Researcher: The target is a stress-response A/B barrel domain-containing protein from Alphaproteobacteria, with this sequence: MINHIVLFKFKESLSLQDIDHLFTQIRKLSEFFPGIQNFSWGPNNSSYGLNRGFEYALFLQFDSEETRKQYGAHPLNEEISEKIVRPALENGLESSLVVDFETV

The starting nanobody, numbered sequentially along its chain, is: EVQLQASGGGLVQAGGSLRLSCAASGRTFSDISMAWFRQAPGKEREFVTAIISALDLDSYTDSVKGRFTISRDNAKNTVYLEMNSLKPEDTAVYYCATILRRNVVNIYYADAMHYWGQGTQVTVSS

Here is the predicted structure of the unmutated complex.
Amino acid sequence: MINHIVLFKFKESLSLQDIDHLFTQIRKLSEFFPGIQNFSWGPNNSSYGLNRGFEYALFLQFDSEETRKQYGAHPLNEEISEKIVRPALENGLESSLVVDFETV
Amino acid sequence: EVQLQASGGGLVQAGGSLRLSCAASGRTFSDISMAWFRQAPGKEREFVTAIISALDLDSYTDSVKGRFTISRDNAKNTVYLEMNSLKPEDTAVYYCATILRRNVVNIYYADAMHYWGQGTQVTVSS
């Protein structure tokens, strides 16, 4: 099981509805991949003072490396990334952080 | 069952425009993803564009981006393909097709389509 975490810094101009729409589109895409499970997202509510400006997080799990490769390289994932996610980010690649790890 | 009817093809000079229509009968389009494919002589059918209803998104092959626009009129149960700035390499038989919701991630591949319409010929002269 591979855990996939993405943290986001969104532009200040995005409304809460825009943010909800963005994550709704990602969730809908993930539902078409049988090997993806446990999709969730939410605002960063950590009280440690260590969020580094990342205000939202996404979580999902891949059942295999094969599923991760299929999802990551999929043209629909690229369409959503290009049309929805990247325009929403405050400062390009610095506005997202991706962590993948296997459960030990 | 869904029956699809593509129309609007014809002969046009390079730089010209055409509008293709794909009318469906048997059910509404509002919950169905639809794709346009084209087949040039001696080649396999290739993806052109799609409305991906499940994701509220449209997608285009690179060679037509900025020139072609896909749209839908749910009242008429019809999908349109507006083709502008046509080039001789756009010459092909154009087909519309549907895909099952569970297979939508394969919308780019002709062999994943569920129903095909009859083709309409587009010929672009130099």

Modeller: All the structures and outcomes here are computed, and none is a laboratory measurement.

Researcher: What does the binder replacement L55S do to predicted binding?

Modeller: Decline. In the parent, our best design so far, L55 of the CDR2 loop lies against the target's K28, L29, F32, L76 and I80, and its backbone hydrogen-bonds to Q25. The serine mutant cannot be placed reliably on the target. A small polar side chain probably leaves this largely hydrophobic patch unfilled.

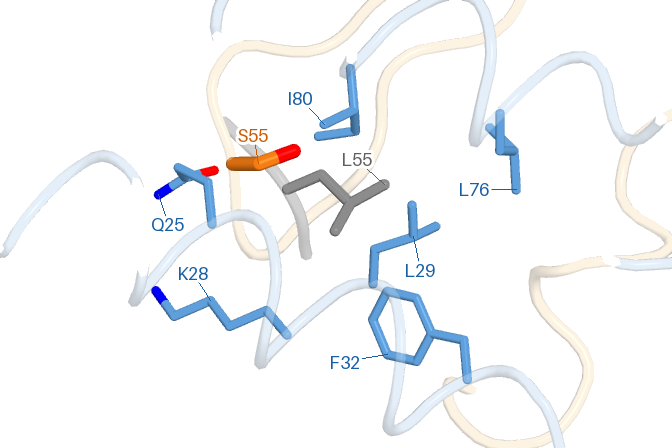
L55S beside target Q25, K28, L29, F32, L76 and I80, with the old side chain gray, the new one orange and the target's residues blue. The close-ups each come from a single predicted structure, whose polar contacts are dashed; a bond that most other predictions lack is treated as absent in the text.

Researcher: Is the D58E mutant predicted to bind more tightly or more loosely than the parent?

Modeller: Neither, it comes out about the same. D58 in CDR2 forms a salt bridge and a backbone hydrogen bond with the target's K83. The longer glutamate keeps only the backbone bond, which suggests the salt bridge contributes little. The parent stays.

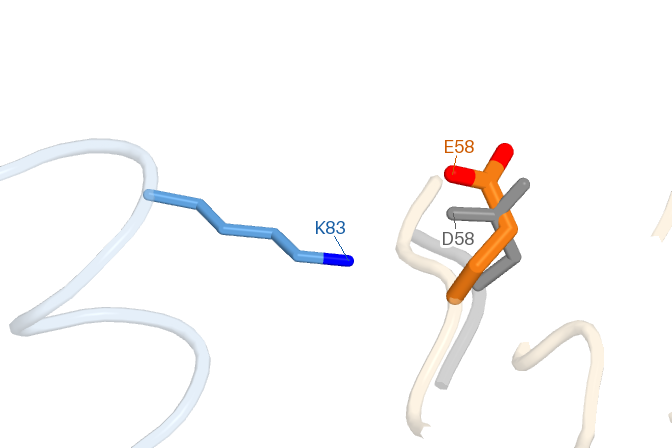
D58E next to the target's K83.

Researcher: What is the expected outcome of D58S, S59A, R101P and Y108F together?

Modeller: Probably diminished binding. In the parent, D58 pairs with target K83 and S59 hydrogen-bonds to target E79, while in CDR3, R101 rests on target F32 and Y108 on P75 and L76. The mutant removes polar groups and puts a constraining proline in the loop. It has no dependable binding position, and the blame cannot be assigned to any one replacement.

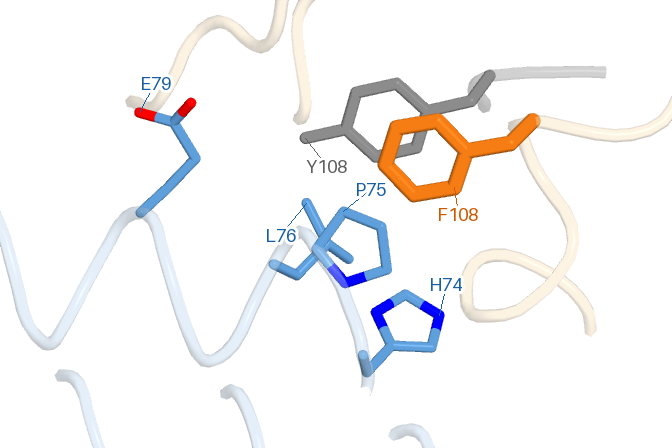
Y108F with target H74, P75, L76 and E79.

Researcher: Does I52K show enhanced predicted affinity over the parent?

Modeller: No, diminished. I52 in CDR2 touches the target's L76, a contact between two hydrocarbon side chains. With lysine, no convincing complex emerges, perhaps because its charge would be shielded from water beside that leucine.

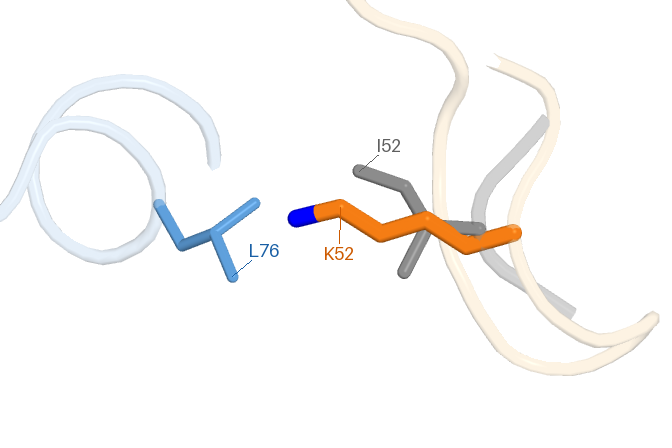
I52K near target L76, with the mutant laid onto the earlier design's pose.

Researcher: Is A54K predicted to be worse at binding than the parent?

Modeller: Yes, it is worse. The small A54 in CDR2 sits against the ring of the target's F32, and the mutant's placement is uncertain. Lysine may be too long for that space, and it would bring positive charge near the target's K28.

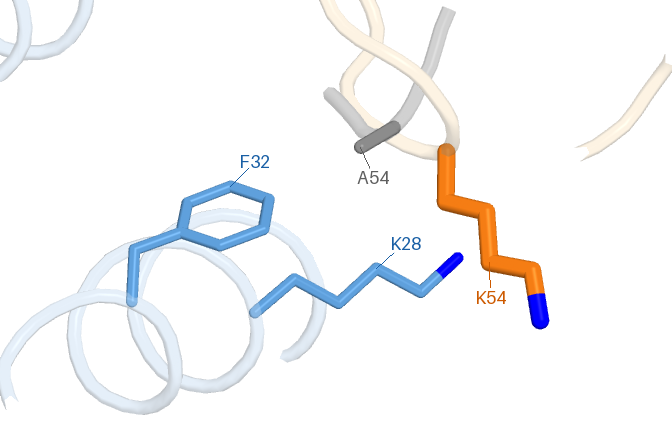
A54K beside target K28 and F32.

Researcher: Would L55I hurt the binder's grip?

Modeller: No, it is predicted to improve it. Isoleucine keeps leucine's contacts with target K28, L29, F32 and L76 but gives up I80, and the backbone bond to Q25 passes to the binder's D56. Elsewhere, binder L57 now meets target E79 and binder I107 reaches L76. The binder's I52 and V105 leave L76, and its S59 loses the hydrogen bond to E79.

Taken with the serine result, this suggests that position 55 needs hydrophobic bulk, and that branching nearer the backbone may seat the loop better. This mutant becomes the parent.

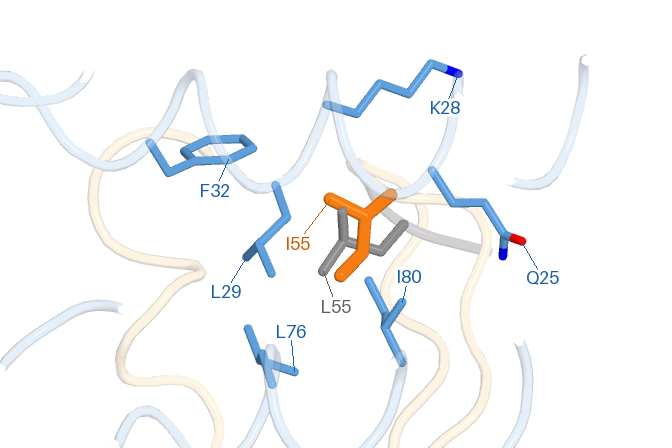
L55I among target Q25, K28, L29, F32, L76 and I80.

Researcher: How would you sum up the predicted effect of L57I?

Modeller: A steep decline. L57 in CDR2 leans on the target's E79, and with isoleucine the binder finds no reliable position. The two residues are equal in size and similarly hydrophobic, so shape is the likely cause: a branch close to the backbone may fit poorly here.

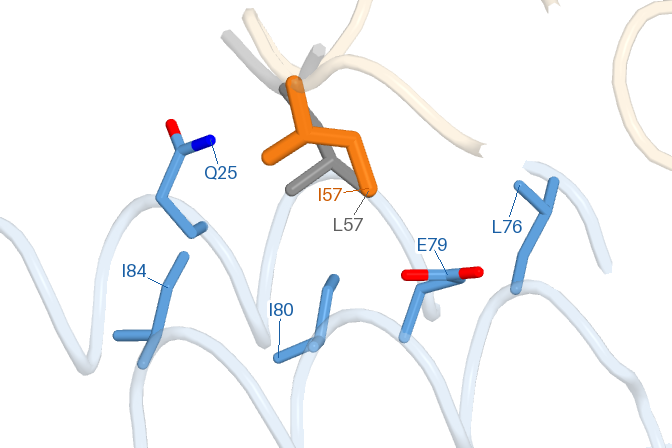
L57I with target Q25, L76, E79, I80 and I84.

Researcher: Does Y108N tighten or loosen predicted binding?

Modeller: It loosens it greatly. The binder's Y108 covers the target's P75 and L76, and aromatic rings often stack well against proline. Asparagine is smaller and polar, so it presumably cannot supply that surface. The mutant yields no trustworthy complex.

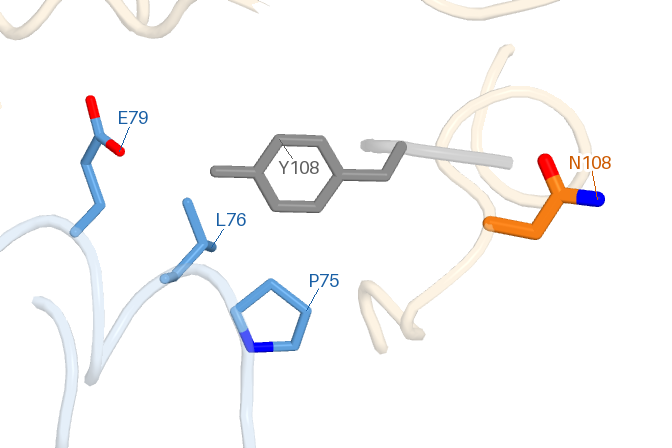
Y108N near target P75, L76 and E79, with the mutant laid onto the earlier design's pose.

Researcher: What should we expect from V104I?

Modeller: Probably unchanged binding. Valine and isoleucine at this CDR3 position both touch the target's F32. The extra carbon seems to fit without adding anything useful, so the parent keeps its valine.

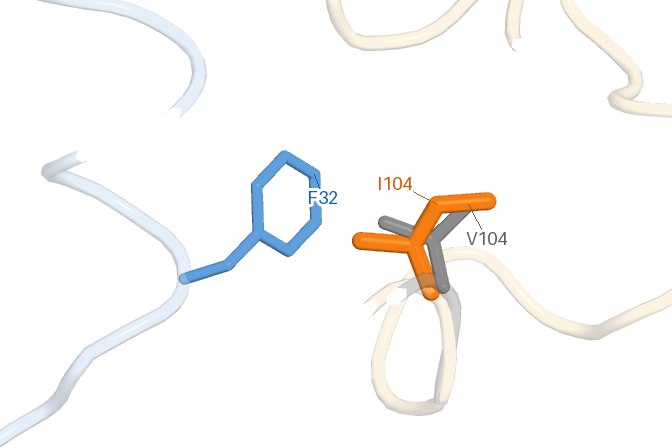
V104I against the target's F32.

Researcher: Does R101M enhance affinity in the predictions?

Modeller: No, it diminishes it. The binder's R101 lies against the target's F32. Methionine might seem a natural partner for an aromatic ring, yet the mutant has no well-defined placement. That contact alone does not explain the result.

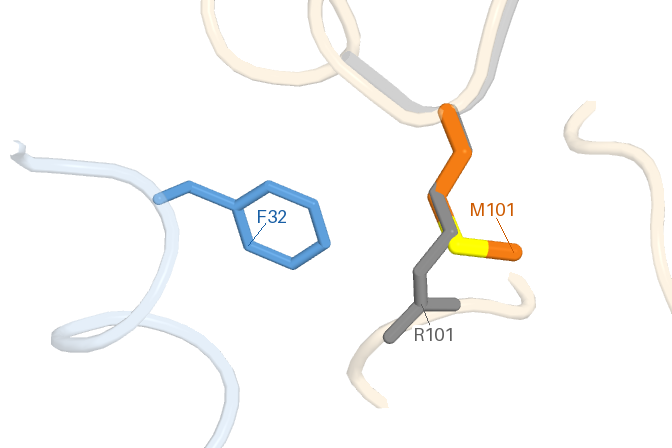
R101M beside the target's F32.

Researcher: Is a mutant combining A54D, I55L, D56T and Y108H expected to bind worse than the parent?

Modeller: Yes, far worse, and it cannot be positioned with confidence. A charge replaces the alanine beside target F32, and position 55 reverts to the less favored leucine. The side chain changes at 56, whose backbone bonds to target Q25, and a smaller, more polar ring replaces the tyrosine over target P75 and L76. Any of these could contribute.

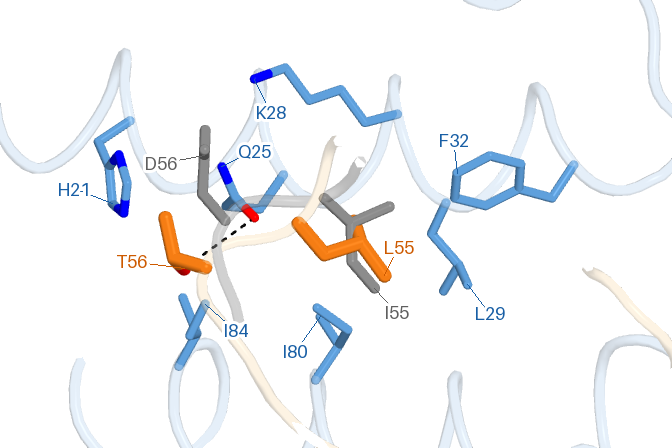
I55L and D56T with target H21, Q25, K28, L29, F32, I80 and I84.

Researcher: Would V105L weaken the binder's hold?

Modeller: No, the prediction is a stronger hold. V105 in CDR3 touches the target's F32, F33 and H74, with a backbone hydrogen bond to H74. Leucine keeps all of these, and its longer reach may fill the space among those rings better. The binder's S59 and Y108 also gain hydrogen bonds to target E79, so some of the benefit may be indirect. This is the new parent.

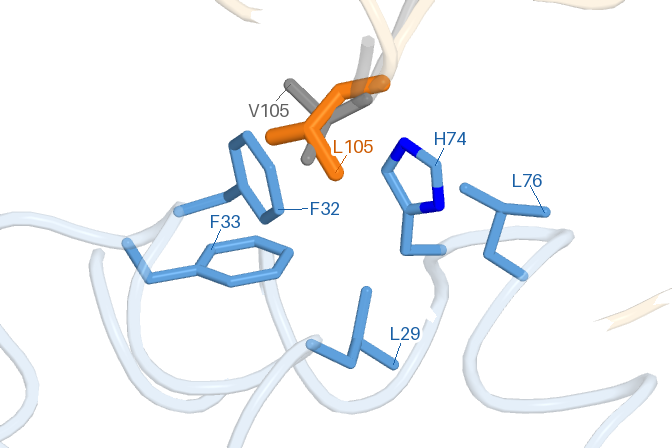
V105L among target L29, F32, F33, H74 and L76.

Researcher: On this parent, what is your prediction for L57I?

Modeller: Decline. The binder's L57 now touches the target's I84 as well as E79, whereas isoleucine reaches only E79. Other contacts shift too: binder I52 replaces I107 against target L76, binder I55 and D58 gain backbone bonds to target Q25 and K83 respectively, and binder K65 moves away from the like-charged K83. Those changes look mostly helpful, so losing the hydrophobic contact with I84 may be what outweighs them.

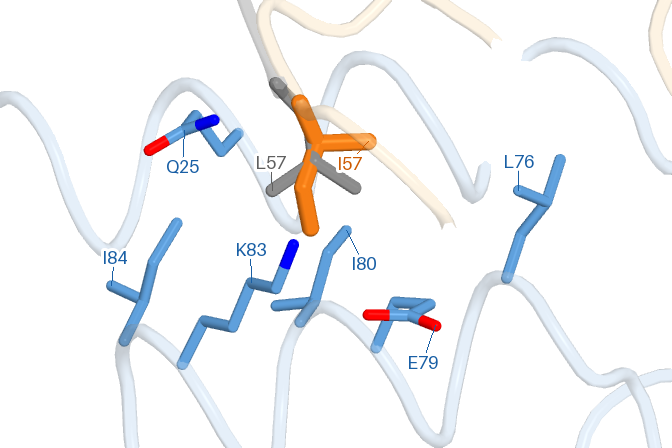
L57I with target Q25, L76, E79, I80, K83 and I84.

Researcher: With I32L, D58T, N103D and V104I together, is modelled binding tighter or looser?

Modeller: Tighter. In the parent, D58 only grazes the target's E79, whereas T58 hydrogen-bonds to target K83 through both backbone and side chain. Binder position 104 stays on target F32, and binder positions 32 in CDR1 and 103 in CDR3 make no lasting contact before or after. The binder's L57 gains target I80 and its S59 settles against E79, while its Y108 loses the hydrogen bond to E79.

Threonine is a plausible contributor, since it bonds to lysine without putting an acid near E79, and V104I alone made no difference earlier. Still, nothing isolates its effect. The whole set is carried into the new parent.

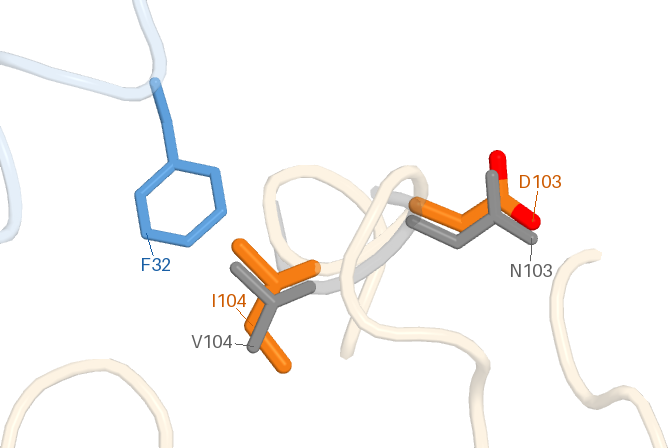
V104I and N103D near the target's F32.

Researcher: What binding outcome is expected for R101E?

Modeller: Probably no change. Glutamate lies against the target's F32 as arginine does, so a positive charge appears unnecessary. Since methionine fared worse, this position may prefer a long side chain with a water-friendly tip, although that comparison involves a different parent. R101 stays.

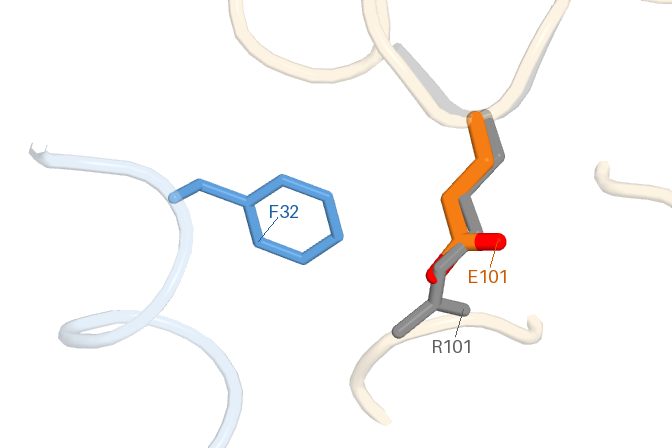
R101E beside the target's F32.

Researcher: Does L57I enhance predicted affinity now that T58 is its neighbor?

Modeller: No, it is diminished. The binder's L57 spans target E79, I80 and I84. Isoleucine holds on to E79 and I80 but again misses I84. It has now fallen short in each parent tried, which points to leucine's shape and reach along this target helix.

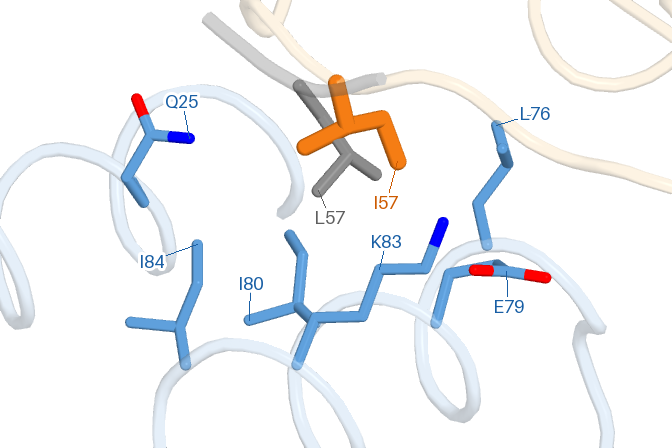
L57I alongside target Q25, L76, E79, I80, K83 and I84.

Researcher: Is S30E a worse binder in the predictions?

Modeller: No, it is equivalent. Position 30 is in CDR1, and neither serine nor glutamate makes a steady contact with the target, so the added charge seems to have no partner. The parent is unchanged.

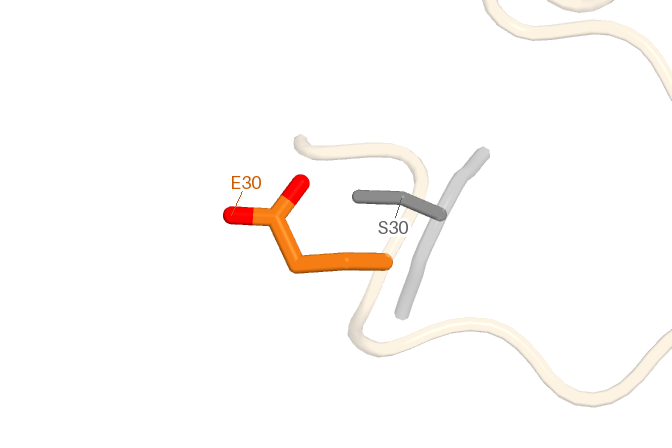
S30E, with no target residue close enough to be drawn.

Researcher: Would I55L, D56F, L105N and Y108T together hurt the grip?

Modeller: Yes, they are predicted to weaken it severely, leaving no credible binding arrangement. In this parent, D56 has a salt bridge to target K28 as well as its backbone bond to Q25, and phenylalanine cannot form that bridge. The mutant also gives up the favored isoleucine at 55 and puts polar residues where L105 meets target F32, F33 and H74 and where Y108 covers P75 and L76. Their separate costs are unknown.

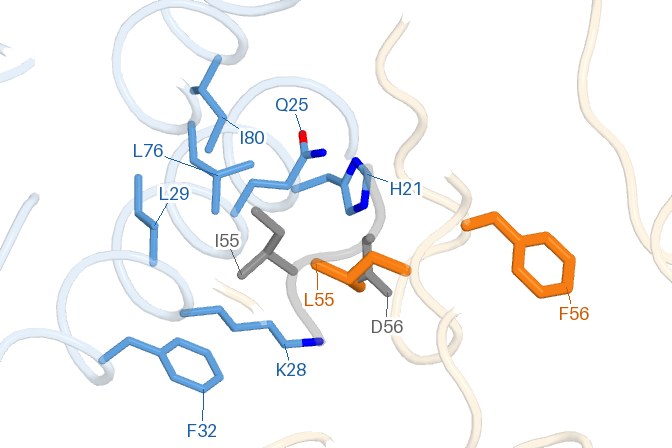
I55L and D56F near target H21, Q25, K28, L29, F32, L76 and I80, with the mutant laid onto the earlier design's pose.

Researcher: What is the predicted effect of S30R?

Modeller: None. Like serine, arginine forms no lasting contact with the target. Either charge is tolerated at binder position 30, as one would expect outside the interface, and the parent keeps S30.

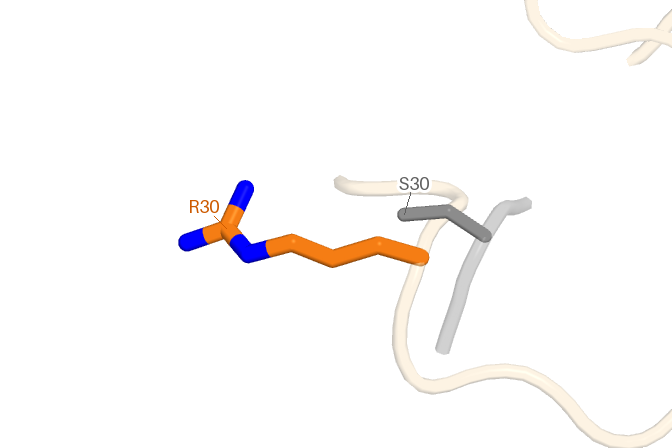
S30R, with no target residue near enough to appear.

Researcher: Which design is best overall?

Modeller: The one carrying I32L, L55I, D58T, N103D, V104I and V105L. It is predicted to bind far better than the starting nanobody, though confidence in its modelled interface is only moderate. Its sequence is: EVQLQASGGGLVQAGGSLRLSCAASGRTFSDLSMAWFRQAPGKEREFVTAIISAIDLTSYTDSVKGRFTISRDNAKNTVYLEMNSLKPEDTAVYYCATILRRDILNIYYADAMHYWGQGTQVTVSS

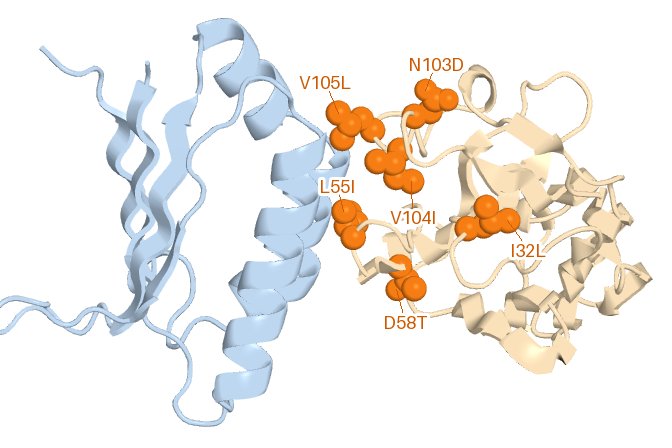
The final complex, with the target pale blue, the binder pale orange and the side chains that differ from the start as orange spheres.

Researcher: What does this target want from a binder?

Modeller: The predictions favor well-shaped hydrophobic side chains from CDR2 and CDR3 against a mostly helical surface around the target's F32 and L76. On the binder, that means isoleucine at 55 against target K28, L29, F32 and L76, and leucine at 57 reaching along E79, I80 and I84. They also favor leucine at 105 among target F32, F33 and H74, and tyrosine at 108 over P75 and L76. Binder A54, I104 and R101 surround target F32, and I107 adds contact with L76.

Polar contacts border this patch, with binder D56 meeting target Q25 and K28, and binder T58 meeting K83, though neither residue's value is shown in isolation. There is some freedom on the binder: valine or isoleucine at 104, arginine or glutamate at 101, and either charge at 30.

The predictions argue against lysine at 52 or 54, small polar residues at 55 or 108, methionine at 101 and isoleucine at 57. Hydrophobicity alone is not enough, since the same leucine-to-isoleucine replacement is favored at 55 and disfavored at 57.